Mutating a helical minibinder against a PTS sugar transporter subunit IIA

The surface this binder covers is a patch of aliphatic side chains, glycines and histidines, contributed by helices, loops and a little strand, with several arginines around it. It belongs to subunit IIA of a PTS sugar transporter from a candidate division KSB1 bacterium. Every structure and binding effect described here is computed, and none has been measured.

The target sequence is: MDKLDLVPFFNESLFVPALQAKSKEGVLEELVTCFVNSGFVRNPAIVLEMIHRREQLGSTGIGHGLAIPHGRSTAAPELMIAFGCSKKGIEWEAMDGEPVHLVFMVIAPPQEQDNKYLPVLGRLVEILSHSRDRDKFRNVNSFSDFIKLLKN

The starting binder, 71 residues long, is: SEEQEEEMEKEIEELVKVFQKIRKLIKKLAKAMKKEGGDEEEIEELEEELLELVDAFFFIPLKIIFLMYAN

Co-folded model of the target and the binder:
């Protein structure tokens, strides 16, 4: 009904349907690099350090092949989400001990006027709750098709 | 399932650990605010750390909900 629309938080430059990295740390670096190259993040070292600190507080691998690494940084002027997919899977120390195939990295500023951070995290968990939807995201190859999945 | 229950217990334990860190940090922040003149740099650093812990704390219930209801 009044579900948060996630589409504005994604961008084609943050859409990585074929992650090159083979490790958790490599994926985190690959996705942060996308944020920097697209201009959504000013300083990769600050953001990577923040993501690593957040991961040390508890794994963001929530099971069923899904991870949602996240954090706040002064290097990010607005909340944005990067999408990554690994066909082979990444060891992430996820809750269920299974490899991660879908990664949604959420980077937000320390203070937001709209307070969307936790609602965005919750909405991601909600839209990815069913295996059929997760399977669709694992097989998407274009940003336009990715956006269509988000709108369902 | 027994595996689900073990995973949930691990997440509950994580929730408790993060809450204990929050409690300790609040005590540190209270002390820093009582100091003569108040060290603004220390207070800001503690506030930033507290925000990180609070965000991590609230993510754990999302993990638990996902564990319980995802198929």
């Amino acid at each position: 009904m009044d579900k948060l629309d996630l589409v504005p938080f994604f961008n084609e430059s943050l859409f990585v349907p074929a992650l090159q990295a083979k490790s958790k740390e490599g994926v985190l670096e690959e996705l942060v690099t996308c944020f920097v190259n697209s201009g959504f993040v000013r300083n990769p070292a600050i953001v990577l350090e923040m993501i690593h600190r957040r991961e040390q507080l508890g794994s963001t691998g929530i099971g069923h092949g899904l991870a949602i690494p996240h954090g706040r940084s002064t290097a990010a002027p607005e909340l944005m989400i990067a999408f990554g997919c690994s066909k082979k899977g990444i060891e992430w120390e996820a809750m269920d001990g299974e490899p991660v195939h879908l990664v949604f990295m959420v980077i937000a500023p320390p203070q937001e006027q709209d307070n969307k951070y936790l609602p965005v995290l919750g909405r991601l968990v909600e839209i990815l709750s069913h295996s059929r939807d997760r399977d669709k995201f694992r097989n998407v190859n274009s940003f336009s098709d990715f956006i269509k999945l988000l709108k369902n | 399932s027994e595996e689900q229950e073990e995973e949930m217990e691990k997440e509950i334990e994580e929730l408790v650990k993060v809450f204990q860190k929050i409690r300790k940090l609040i005590k540190k922040l209270a002390k820093a605010m009582k100091k003569e003149g108040g060290d603004e740099e220390e207070i800001e650093e503690l506030e930033e750390e507290l925000l990180e812990l609070v965000d991590a704390f609230f993510f754990i219930p999302l993990k638990i909900i996902f564990l319980m209801y995802a198929n």

The binder's second helix makes most of the contacts. Its Phe58, Phe59, Leu62 and Phe66 lie against the largely nonpolar middle of the site, while its Glu52 and Asp55 form salt bridges with the target's Arg53 and Arg72, respectively. The binder's first helix reaches the target's Met95, and its terminal Asn71 hydrogen-bonds to the target around Ser129 to Arg134. Each mutant is built on, and compared with, the best design so far, which I call the working design. Mutation names always refer to the binder.

Carrying E7A/K63D, the predicted complex appears far less stable than with the working design. The binder's Glu7 only grazes the target's Met95, but its Lys63 lies along the target's Ile62 and Met95 and hydrogen-bonds to the backbone of Ser59. Aspartate has neither the reach nor the donor group for that job, so I suspect K63D. The mutant cannot be placed reliably on the target, however, and the two mutations are not separated.

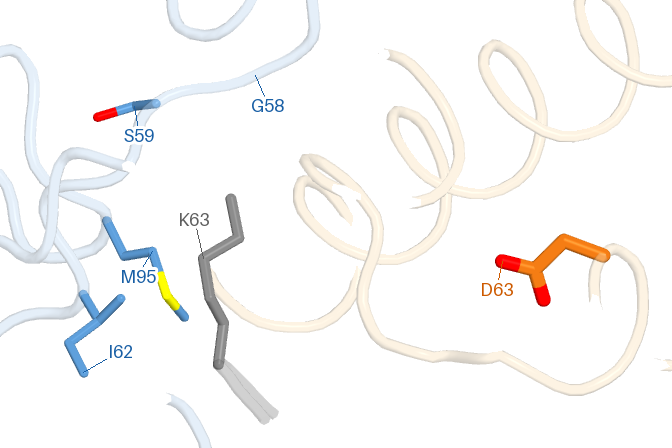
K63D laid onto the earlier design's pose near the target's Ser59, Ile62 and Met95, with the old side chain gray, the new one orange and target residues blue. The close-ups each come from a single predicted structure, whose polar contacts are dashed; the text counts only contacts that most of the models share.

The binder bearing E14D/L62R is predicted to stick to the target far worse than the working design. Its original Glu14 just brushes the target's Leu57 and Gly58, whereas its Leu62 rests on the target's Leu121 and Gly122. A glycine in a helix leaves room for a nonpolar side chain to come close, and an arginine there would probably have to bury its charge. That is an inference, since no trustworthy binding mode emerges.

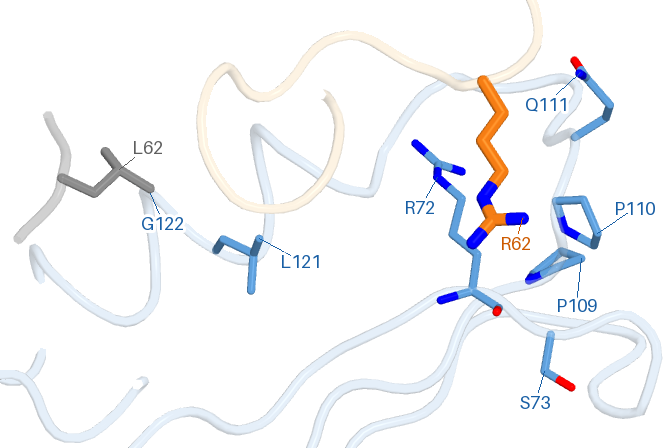
L62R laid onto the earlier design's pose, with the target's Arg72, Pro110, Leu121 and Gly122 among the residues drawn.

E52K/F66N appears severely detrimental to predicted binding. The first mutation puts a positive charge where the binder had a salt bridge to the target's Arg53. The second removes a ring that spreads across the target's Ile62, Gly63, His64, Leu66, Val125 and Ser129, an area that a small, polar asparagine could hardly cover. Either could hurt, and the model leaves the mutant's position unresolved.

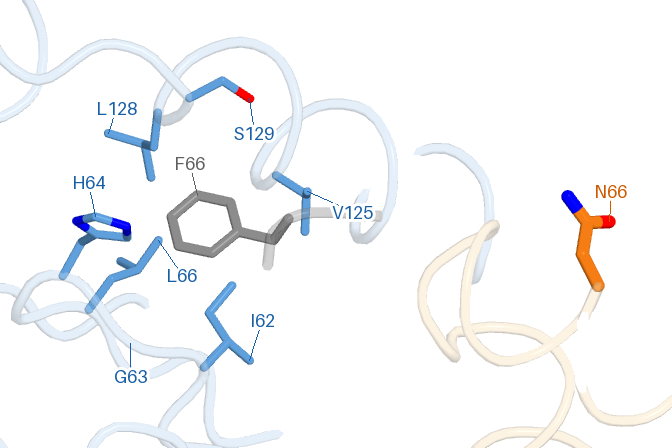
F66N laid onto the earlier design's pose among the target's Ile62, His64, Leu66, Val125 and Ser129.

Against the working design, the D55Y mutant loses heavily on predicted affinity. This is a single mutation, so the loss belongs to binder position 55. Aspartate there pairs with the target's Arg72 and sits against Tyr117, while the tyrosine mutant finds no convincing way to dock. Lost charge, added bulk or both may be responsible.

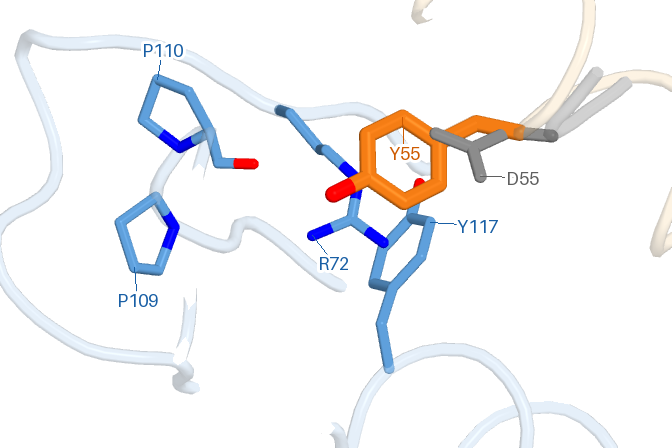
D55Y laid onto the earlier design's pose beside the target's Arg72, Pro110 and Tyr117.

For A70S/N71H, the computed effect on binding is unfavorable. The binder's Ser70 keeps the alanine's contact with the target's Ser129 and adds a hydrogen bond to His64. The binder's His71 retains its main-chain bonds to the target's Ser129, Ser131 and Arg134, but loses those the asparagine side chain made to His130 and the Ser131 backbone. The small amide seems to suit this spot, although the serine may share the blame. The working design is still the starting sequence.

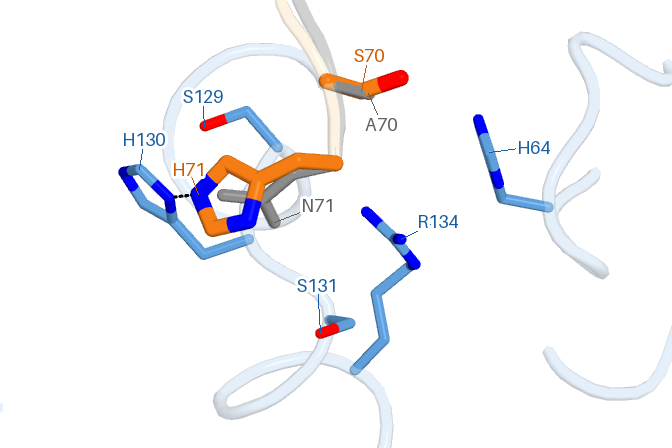
N71H and A70S with the target's His64, Ser129, His130, Ser131 and Arg134.

With E11L/E52Q, the modelled complex appears more stable than with the working design. The binder's Leu11 touches the target's Met95 as the glutamate did, but offers a wholly nonpolar side chain to the methionine. The binder's Gln52 gives up the salt bridge to the target's Arg53 and only skims Met50. That bridge is evidently dispensable in this combination, though I cannot say which mutation brings the gain. Both are carried forward.

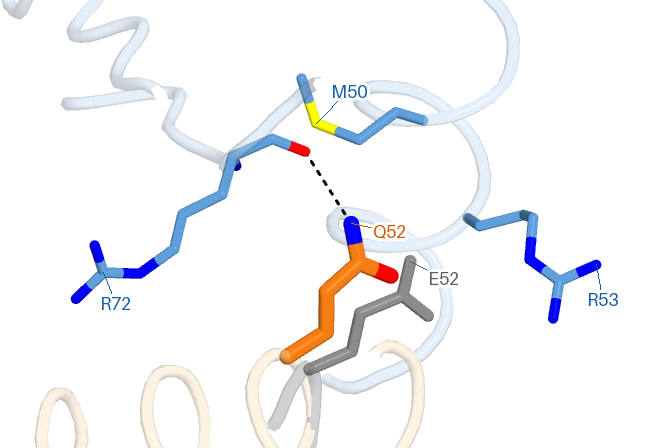
E52Q near the target's Met50, Arg53 and Arg72.

The binder with D55F/A70V is expected to hold the target far more weakly than the working design. Once again an aromatic ring replaces the aspartate that pairs with the target's Arg72, and once again there is no dependable model of the complex. Valine also adds a branch where the binder's Ala70 meets the target's Ser129. The resemblance to D55Y points to position 55, without clearing the valine.

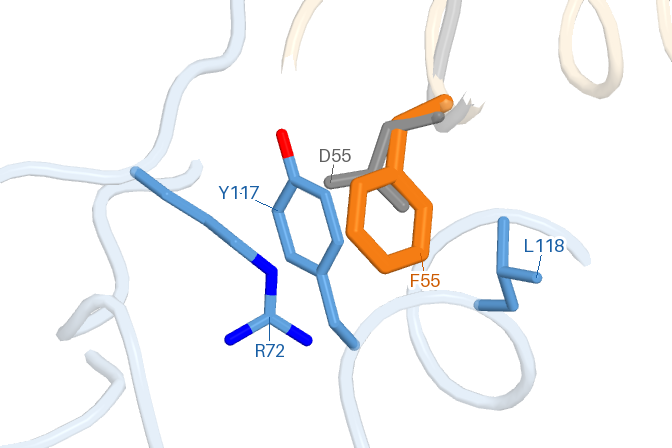
D55F with the target's Arg72, Tyr117 and Leu118.

E7M appears beneficial to binding in the prediction. In the working design, the binder's Glu7 lies against the target's Asp96, an acid next to an acid. Methionine keeps that contact and also settles against the target's Met95. The gain plausibly comes from relieving the like charges and extending the nonpolar cover that the binder's Leu11 and Leu67 give that methionine. E7M joins the working design.

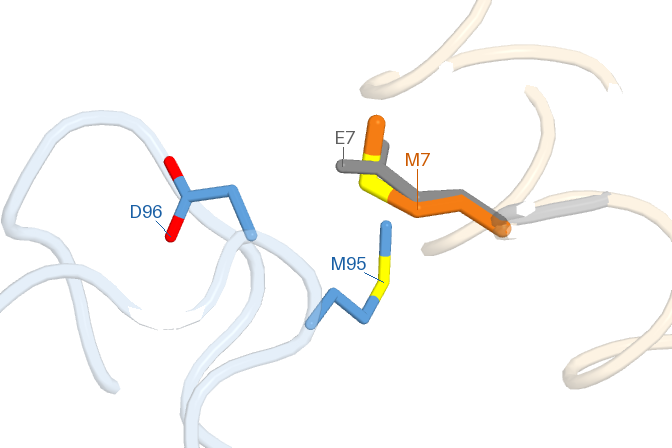
E7M beside the target's Met95 and Asp96.

The E14T/N71S mutant falls far behind the working design on predicted affinity. The binder's Glu14 lightly touches the target's Leu57, Gly58 and Ser59, and threonine reaches only Leu57. The binder's Ser71 keeps the main-chain bonds and the bond to the target's His130, but misses the side-chain bond to the Ser131 backbone, as histidine did. These modest changes do not fully explain so large a loss.

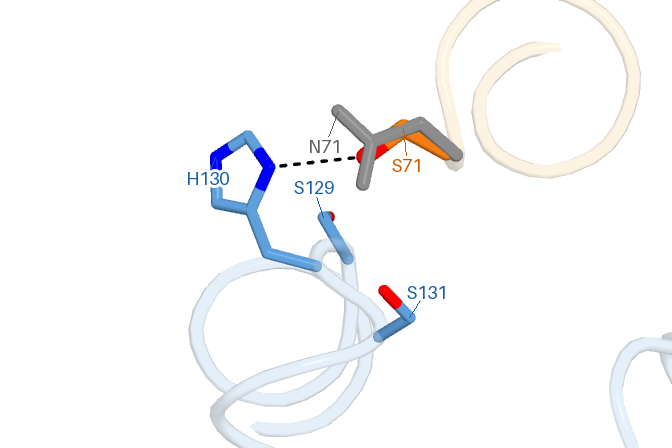
N71S with the target's Ser129, His130 and Ser131.

The predicted verdict on E14K/K63Y is strongly unfavorable. The binder's Lys14 makes only a glancing contact with the target's Gly58. Its Tyr63 still lies on the target's Ile62 and Met95, but bonds to the backbone of Gly61 instead of Ser59, and the binder's Leu67 loses touch with Met95. A rigid ring may fit this space less well than a flexible lysine, though the charge reversal at binder position 14 could also matter.

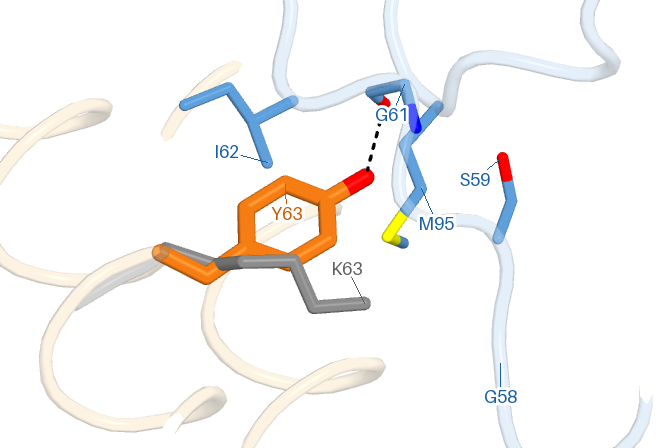
K63Y among the target's Ser59, Gly61, Ile62 and Met95.

Carrying E14L/F59H, the complex is computed to be much less stable than with the working design. The binder's Phe59 nestles among the target's Thr60, Ile62, Ile68 and His70. Histidine preserves a ring, but a smaller and more polar one, whose nitrogens need partners if buried. No reliable arrangement is found for this mutant, so the part played by the binder's Leu14 is unknown.

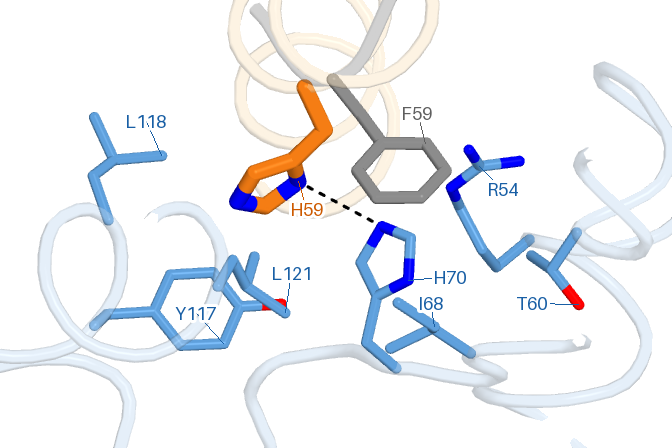
F59H with the target's Thr60, Ile68, His70 and Leu121.

The binder bearing E14Q/F59V is predicted to bind far worse than the working design. Its Gln14 scarcely reaches the target's Gly58, and its Val59 keeps only the target's His70 from the phenylalanine's contacts. Elsewhere, the binder's Lys63 ends up near the like charge of the target's Arg54, and the binder's Leu67 leaves the target's Met95. Valine seems too short for the pocket despite being nonpolar, although its effect is not isolated.

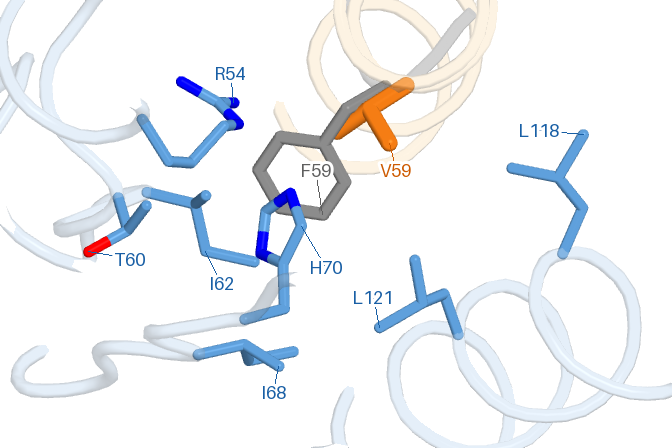
F59V with the target's Arg54, Thr60, Ile62, Ile68 and His70.

E48M/E49M appears to help predicted binding. Neither of these binder glutamates has a lasting contact with the target. Met48 now lies against the target's Arg72 and Pro110, and the binder's Leu62 picks up the target's Val125, while Met49 still has no regular partner. Methionine suits a proline ring and the aliphatic stem of an arginine, which makes position 48 the likelier contributor, but the pair is only tested together. Both enter the working design.

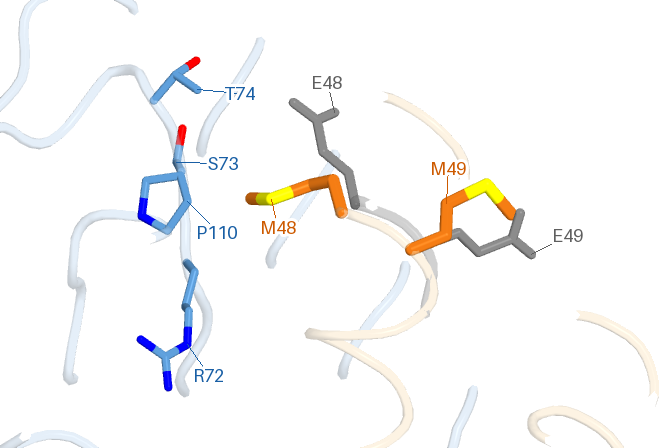
E48M and E49M near the target's Arg72, Ser73, Thr74 and Pro110.

Against the working design, the K17R mutant roughly ties on predicted affinity. The binder's Lys17 has no consistent contact, and arginine merely brushes the target's Leu57. Exchanging one long basic side chain for another at the margin changes little, and the lysine stays.

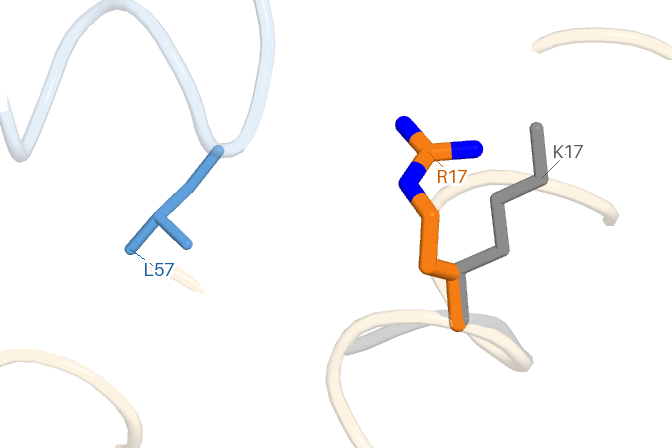
K17R next to the target's Leu57.

For F59Q, the computed effect on binding is sharply unfavorable. In the working design, the binder's Phe59 contacts the target's Thr60, Ile62, His70 and Leu121. Glutamine keeps only Leu121, while making hydrogen bonds to the target's Arg54 and Ile68 backbone. The binder's Ala56, Leu62 and Lys63 lose their respective contacts with the target's Leu57, Val125 and Met95, and that lysine approaches the target's Arg54. The binder's Met48 and Phe66 gain the target's Met50 and Leu128, but this is not enough. Here position 59 is changed alone, and together with histidine and valine the result suggests that the pocket needs a large nonpolar ring.

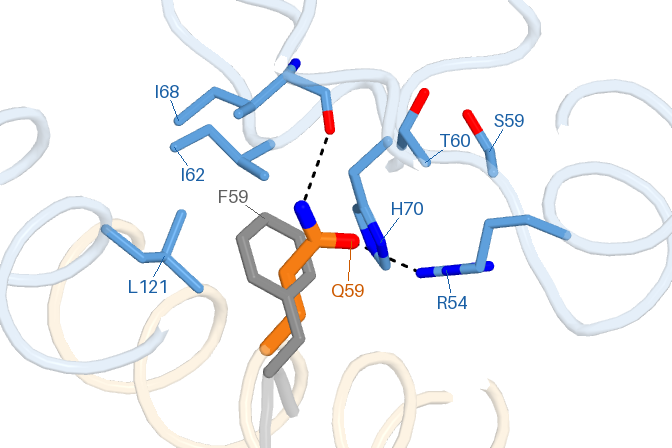
F59Q among the target's Arg54, Thr60, Ile62, Ile68, His70 and Leu121.

With Q52I/F66Q, the predicted complex appears far less stable than with the working design. The binder's Gln52, which by now hydrogen-bonds to the target's Arg72 backbone, becomes an isoleucine leaning on Met50, Arg53 and Arg54. The binder's Gln66 abandons most of the phenylalanine's footprint and touches only the target's Ile62 and Met95. The binder's Asp55 trades its salt bridge for hydrogen bonds to the target's His70 and Tyr117, and the binder's Met7 and Met48 slip off the target's Met95 and Pro110. As with F66N, I suspect the missing ring, but both of those mutants also alter position 52.

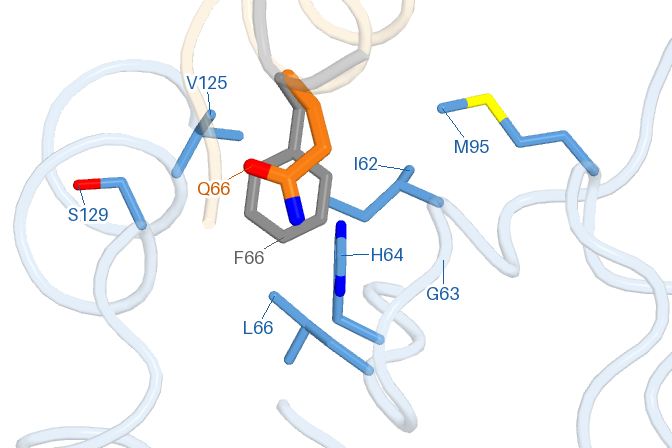
F66Q with the target's Ile62, His64, Leu66, Met95, Val125 and Ser129.

The best design overall carries E7M/E11L/E48M/E49M/E52Q. It is predicted to bind far better than the starting design, and its interface is modelled with confidence.

Its sequence is: SEEQEEMMEKLIEELVKVFQKIRKLIKKLAKAMKKEGGDEEEIEELEMMLLQLVDAFFFIPLKIIFLMYAN

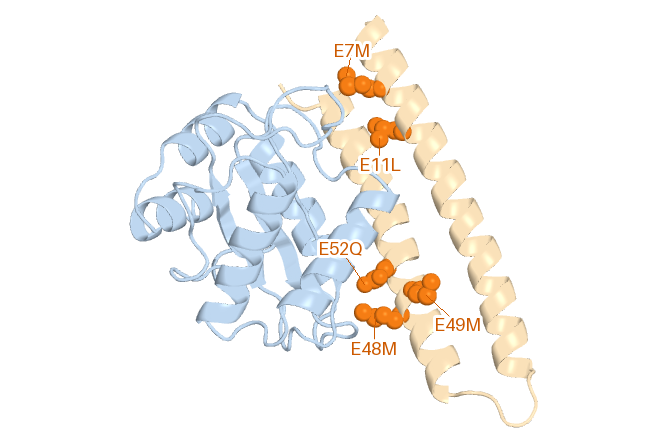
The final complex, with the target pale blue, the binder pale orange and the side chains that differ from the start shown as orange spheres.

The predictions favor a binder that keeps large nonpolar side chains in the middle of this site. That means Phe59 against the target's Thr60, Ile62, His70 and Leu121, Leu62 over the target's Leu121, Gly122 and Val125, and Phe66 across the target's Ile62 to Leu66 loop. The evidence is firmest for Phe59, since the other two are changed only in double mutants. Around this core, they favor the binder's Asp55 for the target's Arg72, and more tentatively its Lys63 and Asn71 for the backbones of the target's Ser59 and Ser131.

The predicted gains come from replacing peripheral glutamates on the binder: methionine and leucine at 7 and 11 around the target's Met95, methionine at 48 by the target's Arg72 and Pro110, and neutral glutamine at 52. Only E7M is shown to help alone, and Met49 may be a passenger. The predictions argue against polar, charged or undersized side chains in the core and against aromatics at binder position 55, and new hydrogen bonds do not appear to repay lost packing. The binder's Glu14 remains an open question, because every mutant that changes it fares badly but also changes a residue with more substantial contacts.